The binder covers a surface formed mainly by the target's strands, with a glycine-rich turn on one side and a hydrophobic patch around short helices on the other. The target is a DUF2442 domain-containing protein from Cyclobacterium, possibly a single domain of it, and the binder is a nanobody.

Target sequence: MSTLTDKKINRAKKVWFTEERLYVLLEDGREIGTPIEWFPKLRHASKEHLNNWRLIGGGIGIHWEGLDEDLSVNGLLK

Starting nanobody: QVQLVESGGGLAKPGGSLRLSCVATGTLSRINIMGWYRQAPGKDRELVAEILSDGYTKYADSVKGRFTISRDDAKNAVYLQMSDLKSEDTAVYYCNIKDFRELGARLERIDYWGQGTRVTVSS

Modelled complex:
């Protein structure tokens, strides 16, 4: 029987941006890129605000201070 | 359904110390952020310190080295130890808890706020 933690738990290590995409480096080494257009608050934010992120719950989520945007790492992979 | 009960504010002299406490009633999600904000007269509310459910902390530059935030998950409590108080620390301090629920690629956030407690630092 699998434990709750046996299911793949995707955790972010860091994030960065290009003009068109949000990138997330996962702890397992995968990089995922998502169109920034999917997240208007990020798309229209200053570089300073975009860089002011932090991890939630050891990397299961990402929080941007001052942007009212919080993303689920597992949700990005769906 | 979550209510916050704050205590510990008051009057202090420069160089003094105060300890703020905030206890949440009810049940919080696994992912949450507990913290303290302050608002001085004529200024916008600003973050003082916060502590995530995983223990990560963040402090405003103006309080680093002087204030320490901590939490006690068994009591659903968050504390702010304020040391080396300065007149610039005079403000109403608000307890805040951000509780998160997953919804697709987003985390839905519910903010809870305390009523505020006044801290006055004067000679």
């Amino acid at each position: 029987m699998s434990t709750l933690t046996d299911k793949k738990i995707n955790r972010a290590k860091k994030v960065w941006f290009t003009e068109e995409r949000l990138y997330v480096l996962l702890e397992d080494g995968r990089e995922i890129g998502t169109p920034i257009e999917w997240f208007p608050k990020l798309r229209h934010a200053s570089k300073e605000h975009l860089n002011n992120w932090r991890l939630i719950g050891g990397g299961i989520g990402i929080h941007w201070e001052g942007l009212d945007e919080d993303l689920s790492v597992n949700g990005l992979l769906k | 359904q979550v209510q916050l009960v704050e205590s510990g504010g008051g009057l202090a002299k420069p160089g003094g110390s105060l300890r703020l406490s905030c206890v949440a009633t009810g049940t919080l999600s696994r992912i949450n952020i507990m913290g303290w904000y302050r608002q001085a007269p004529g200024k916008d509310r600003e973050l003082v310190a916060e502590i995530l459910s995983d223990g990560y902390t963040k402090y405003a530059d103006s309080v680093k080295g002087r204030f320490t935030i901590s939490r006690d998950d068994a009591k659903n409590a968050v504390y702010l130890q304020m040391s080396d108080l300065k007149s610039e620390d005079t403000a109403v301090y608000y307890c805040n808890i951000k509780d998160f629920r997953e919804l697709g690629a987003r985390l839905e956030r519910i903010d809870y706020w305390g009523q505020g407690t006044r801290v006055t630092v004067s000679s």

All structures here are computed, so every effect on binding is a prediction rather than a measurement. Numbering runs sequentially along each chain, not by an antibody scheme. Replacements are always in the binder, and each design is compared with its parent, the best design so far.

At the start, the binder's CDR3 makes most of the contact. Its Ala105 and Leu107 pair backbone to backbone with target Ser72 and Asp70, Arg106 forms a salt bridge with target Glu69, and Glu102 hydrogen-bonds to target Ser72. Phe100 lies against target Ile56 and Asp70, while Ile31 in CDR1 rests on target Ile60.

## Design 1: positions 56 and 107

Y56F+L107N is a poorer predicted binder than the parent. Tyr56 in CDR2 has no persistent target contact, whereas Leu107 lies along target Asp70, Leu71 and Ser72. The variant cannot be placed reliably on the target, and the effects of removing a hydroxyl and making position 107 polar cannot be separated.

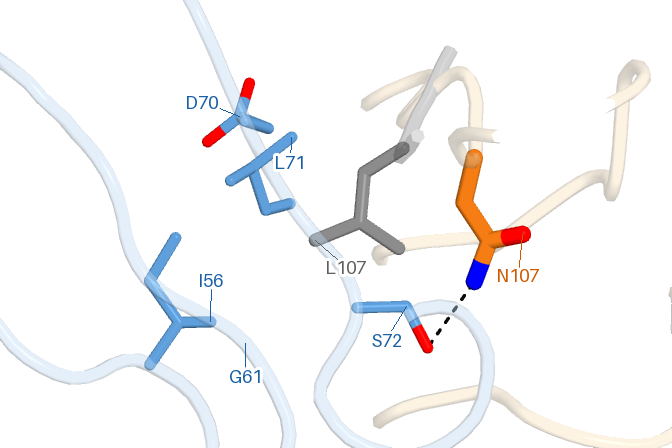
L107N near target Asp70, Leu71 and Ser72, with the old side chain gray, the new one orange and target residues blue. Throughout, dashed lines are the polar contacts of just the one model drawn; the text follows the consensus of the predictions, so the two can differ.

## Design 2: position 33

I33D is inferior by the score. Ile33 in CDR1 makes no consistent contact, and the variant's pose is uncertain, so contacts do not explain the loss. A charge in place of a hydrophobic side chain may disturb the nanobody's own packing.

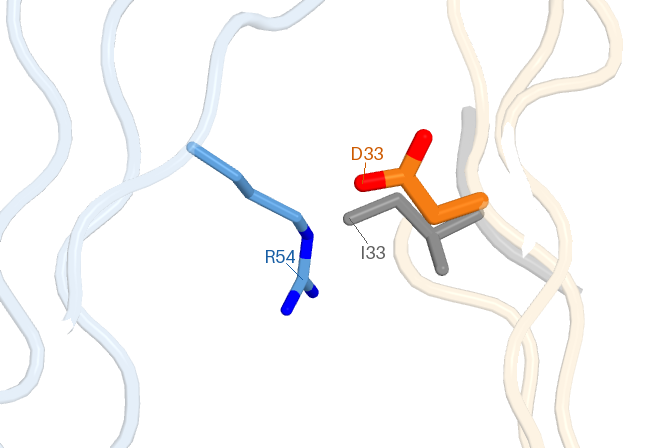
I33D overlaid on the parent's pose, with target Arg54.

## Design 3: positions 31, 105, 106 and 110

I31K+A105L+R106T+I110Y gives a poorer predicted binder. Lysine puts a charge where Ile31 meets target Ile60, and threonine cannot reproduce Arg106's salt bridge to target Glu69. Leucine adds bulk where Ala105 touches target Phe39, while Ile110 has no regular partner. Without a dependable pose, no single replacement can be blamed.

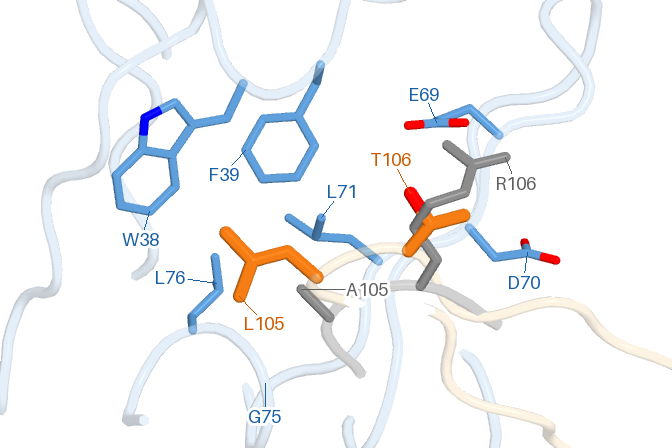
A105L and R106T with target Trp38, Phe39 and Glu69.

## Design 4: position 52

L52D is about level with the parent by the score and is not kept. Leu52 in CDR2 only grazes target Ile56, so there may be little packing to lose. The model is too uncertain to assign the aspartate a partner.

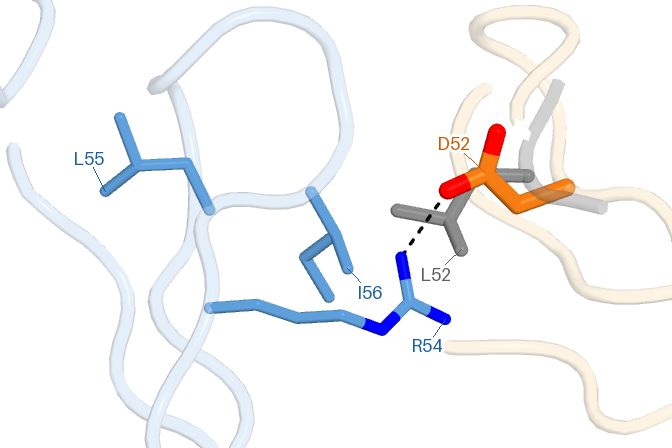
L52D beside target Arg54, Leu55 and Ile56.

## Design 5: positions 52, 54, 105 and 107

By the score, L52Y+D54A+A105P+L107Y is inferior. The parent's Leu52 and Asp54 merely brush the target between Ile56 and Gly58, but Ala105 and Leu107 supply backbone pairing. Proline lacks an amide hydrogen and restricts the backbone, while tyrosine needs more room than leucine. Either could upset that pairing, though no reliable pose confirms it.

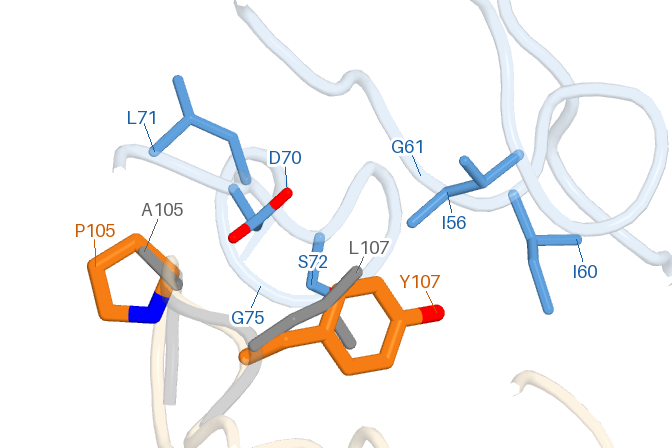
L107Y and A105P with target Asp70, Leu71 and Ser72.

## Design 6: positions 52, 56, 102 and 105

L52D+Y56F+E102Q+A105M is a better predicted binder, and all four replacements pass into the new parent. Met105 keeps alanine's backbone bond to target Ser72 and extends its reach from Phe39 to Trp38, Gly75 and Leu76, a patch suited to a long, flexible, nonpolar side chain. Gln102 preserves the hydrogen bond to Ser72 without glutamate's charge.

In CDR2, two previously marginal positions engage target Arg54, Asp52 through a salt bridge and Phe56 through packing. Binder Arg30 also meets target Ile60, while binder Ile31 and Asp54 reach target Gly57. Since L52D alone changes little, the gain appears to require some of the other replacements.

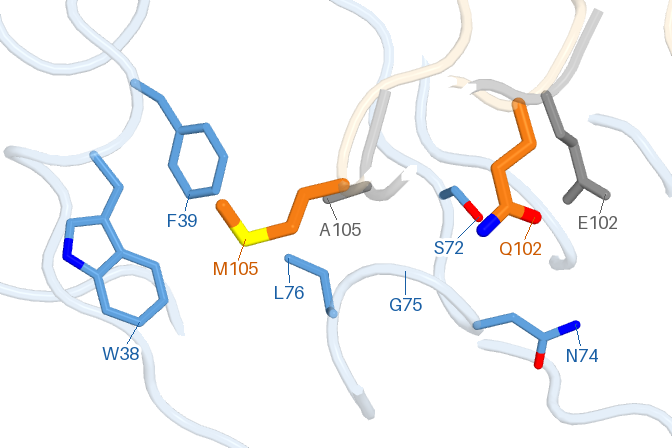
A105M and E102Q with target Trp38, Phe39, Ser72 and Leu76.

## Design 7: position 105

M105V is inferior to the new parent by the score. Valine is short and branches next to the backbone, so it probably cannot span target Trp38, Phe39, Gly75 and Leu76 as methionine does. Its own contacts remain unresolved.

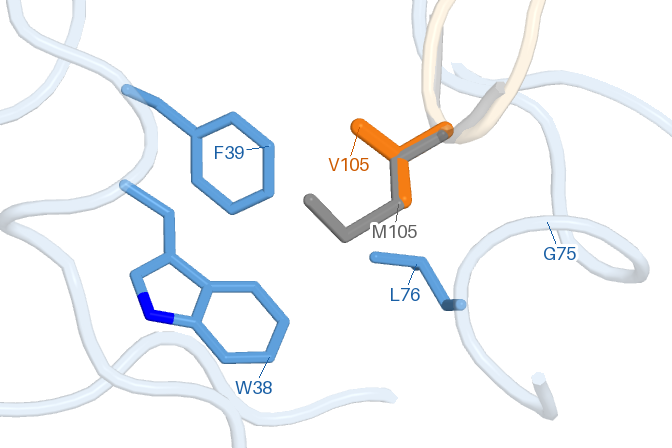
M105V with target Trp38, Phe39, Gly75 and Leu76.

## Design 8: position 107

L107K makes a far poorer predicted binder. The parent's leucine fits against target Ile56 and the strand from Asp70 to Ser72. Lysine might seem a match for Asp70, but no credible pose emerges. Burying a charge beside the paired backbones may cost too much.

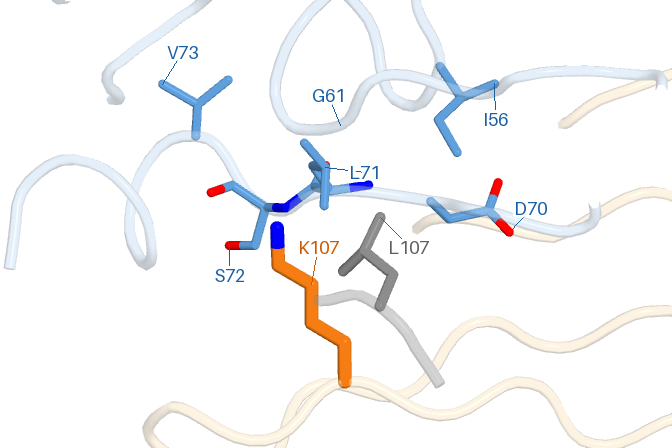
L107K superimposed on the parent's pose, with target Ile56, Asp70 and Ser72.

## Design 9: position 54

D54K is far inferior by the score. Binder Asp54 hydrogen-bonds to the backbone of target Gly57 and Gly58, where the absence of side chains lets a short carboxylate approach closely. Lysine cannot accept such bonds, a plausible cause of the loss, although its placement is uncertain.

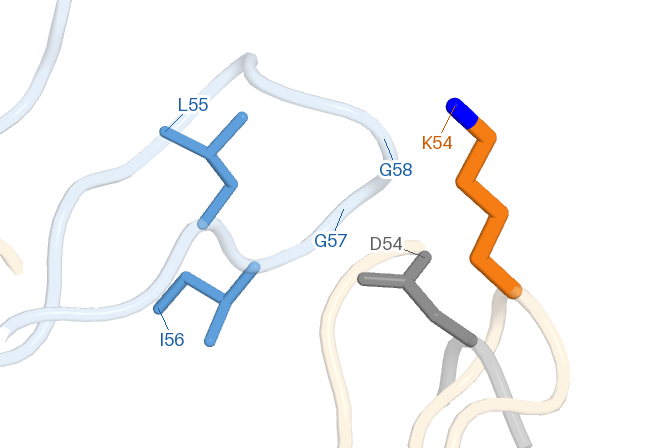
D54K near target Gly57 and Gly58.

## Design 10: positions 54, 100, 104 and 106

D54Q+F100L+G104I+R106G is a much poorer predicted binder. It lengthens the side chain facing the glycine turn, removes the ring against target Ile56 and Asp70, and deletes the charge that pairs with target Glu69. Isoleucine also adds bulk where Gly104 skims target Ser72 and Gly75. The complex is poorly defined, and any of these could contribute.

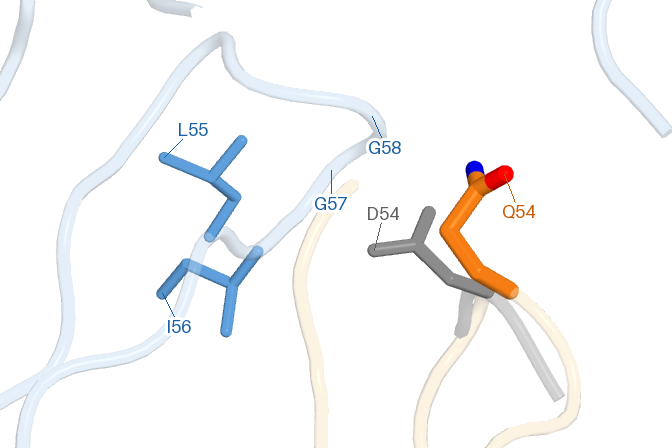
D54Q laid onto the parent's pose, with target Gly57 and Gly58.

## Design 11: positions 56 and 107

The score rates F56L+L107R far inferior. Leucine lacks the flat aromatic face that Phe56 offers target Arg54, and arginine, like lysine earlier, brings a long cation to the site beside target Asp70 and Leu71. Both are plausible liabilities, but there is no trustworthy pose to inspect.

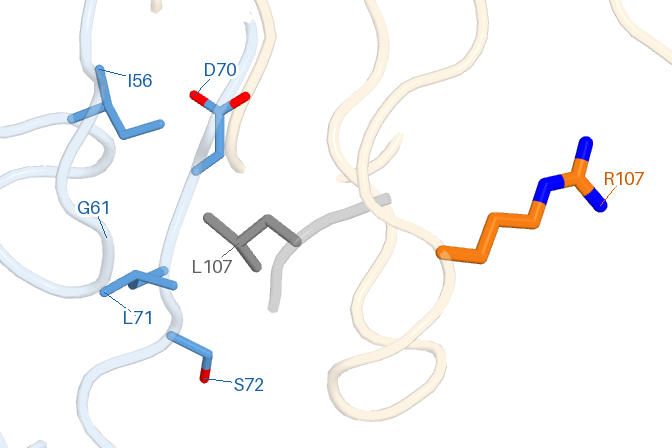
L107R overlaid on the parent's pose, with target Asp70, Leu71 and Ser72.

## Design 12: positions 107 and 111

L107N+D111N is a far better predicted binder and becomes the parent. Asn107 retains the backbone bond to target Asp70 and the packing against Asp70 and Ser72. It gives up leucine's packing with target Ile56 and Leu71 but hydrogen-bonds to the Leu71 backbone, a natural role for a short amide. Binder Ile33, Asp52 and Asp54 now meet Ile56, while Ile31 leaves target Gly57.

Position 111 has no stable target contact before or after, yet losing its charge may matter, so the credit belongs to the pair. L107N also appears in the poorer design 1, suggesting that its value depends on the surrounding sequence.

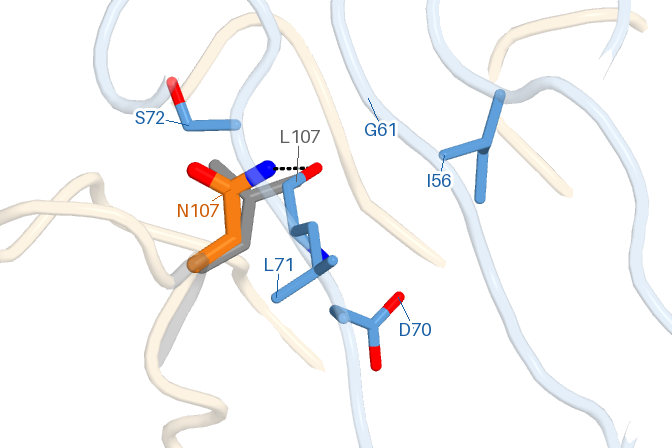
L107N with target Ile56, Asp70, Leu71 and Ser72.

## Design 13: position 30

R30S leaves predicted binding about unchanged, and the parent keeps Arg30. Serine loses the CDR1 arginine's contact with target Ile60, while binder Arg109 gains a salt bridge to target Asp70. Either the lost contact matters little or the two changes offset each other.

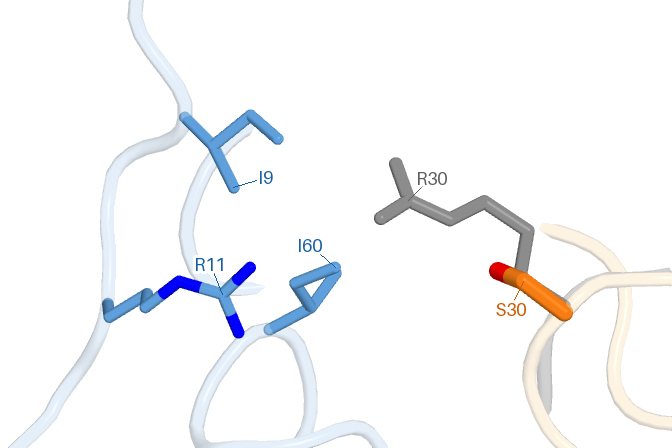
R30S with target Ile9, Arg11 and Ile60.

## Design 14: position 52

With D52F, the design is a far poorer predicted binder. Phenylalanine still touches target Ile56 but forfeits the salt bridge to Arg54, and binder Ile33 and Asp54 lose their contact with Ile56. Binder Arg109 pairs with target Asp70, and binder Glu50 no longer sits near the like charge of target Glu65, but these apparently do not compensate. In this parent, position 52 seems to need charge complementarity more than bulk.

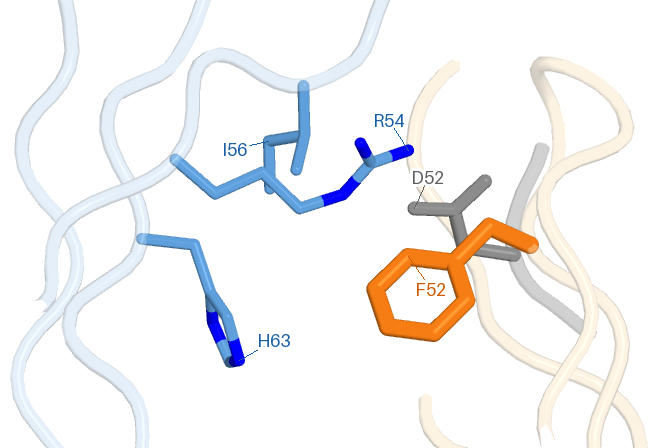
D52F with target Arg54, Ile56 and His63.

## Design 15: positions 54, 102, 105 and 107

D54E+Q102L+M105L+N107L proves far inferior by the score. Glutamate may overreach the glycine turn, and Leu102 removes a polar group beside target Ser72. Leu105 presents a branched shape to target Trp38 and Phe39, and the Leu107 side chain cannot hydrogen-bond to target Leu71. The pose is unreliable, and the individual costs are unknown.

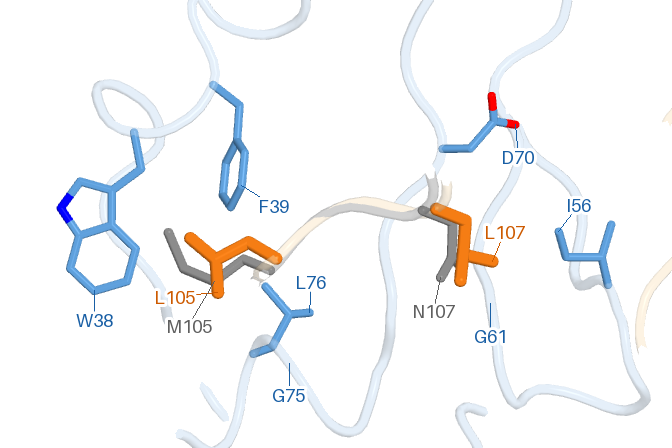
M105L and N107L with target Trp38, Phe39 and Asp70.

## Design 16: positions 31 and 106

I31T+R106G yields a much poorer predicted binder. Threonine offers less nonpolar surface to target Ile56 and Ile60. Glycine removes the arginine that pairs with target Glu69 and hydrogen-bonds to the Trp38 backbone, and it may loosen CDR3. With no convincing pose, either replacement could be responsible.

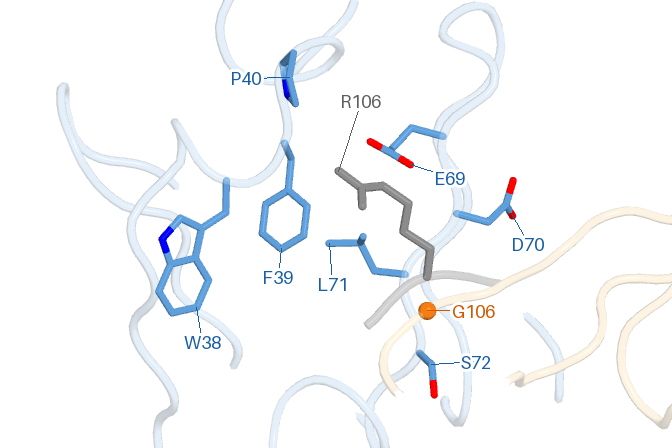
R106G superimposed on the parent's pose, with target Trp38 and Glu69.

## Design 17: position 53

S53G is superior by the score and is kept. Ser53 in CDR2 only brushes target Ile56 and Gly57, glycine makes no lasting contact, and binder Asp52 and Asp54 lose their packing against Ile56. The contacts do not explain the gain, though glycine may permit a more relaxed loop.

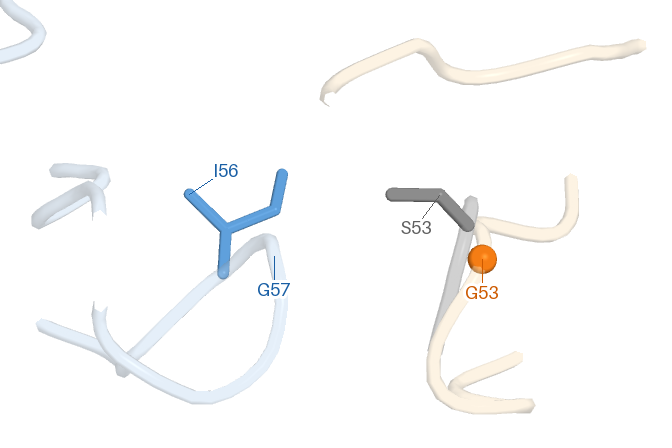
S53G beside target Ile56 and Gly57.

## What this surface favors

Design 17 is the best overall and a far better predicted binder than the start, with a confidently modeled interface. It carries L52D+S53G+Y56F+E102Q+A105M+L107N+D111N.

Final nanobody: QVQLVESGGGLAKPGGSLRLSCVATGTLSRINIMGWYRQAPGKDRELVAEIDGDGFTKYADSVKGRFTISRDDAKNAVYLQMSDLKSEDTAVYYCNIKDFRQLGMRNERINYWGQGTRVTVSS

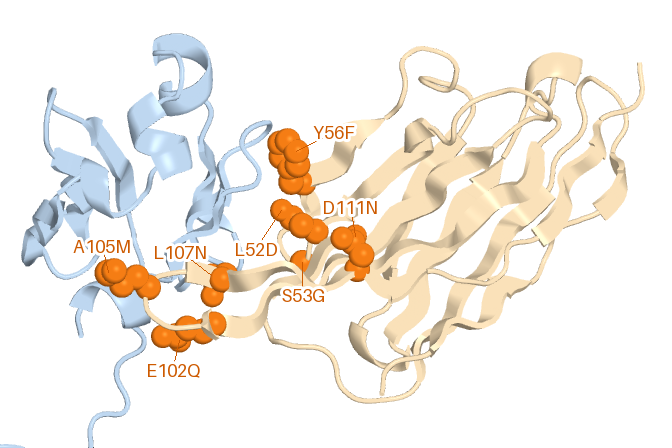
The final complex, with the target pale blue, the binder pale orange and side chains that differ from the start as orange spheres.

The predictions favor a CDR3 whose backbone pairs with target Asp70 and Ser72. Position 105 does best with a long, unbranched hydrophobe, methionine, against target Trp38, Phe39 and Leu76. Position 107 suits a short amide that bonds to the target's Leu71 backbone, at least alongside Asn111. Around them, the best design has aromatic Phe100 on target Asp70, polar Gln102 on Ser72, and Arg106 and Arg109 opposite target Glu69 and Asp68.

In CDR2, the predictions favor acidic Asp52 and aromatic Phe56 around target Arg54, a short carboxylate at position 54 for the glycine turn, and glycine at 53. Binder Lys58 pairs with target Glu65, though binder Glu50 leaves a like charge nearby. In CDR1, Ile31 and Ile33 cover the nonpolar surface formed by target Ile56 and Ile60.

The clearest things to avoid, each tested alone, are aspartate at 33, phenylalanine at 52, lysine at 54 or 107, and valine at 105. Every design lacking Arg106 is also a poorer predicted binder, although each carries other replacements too.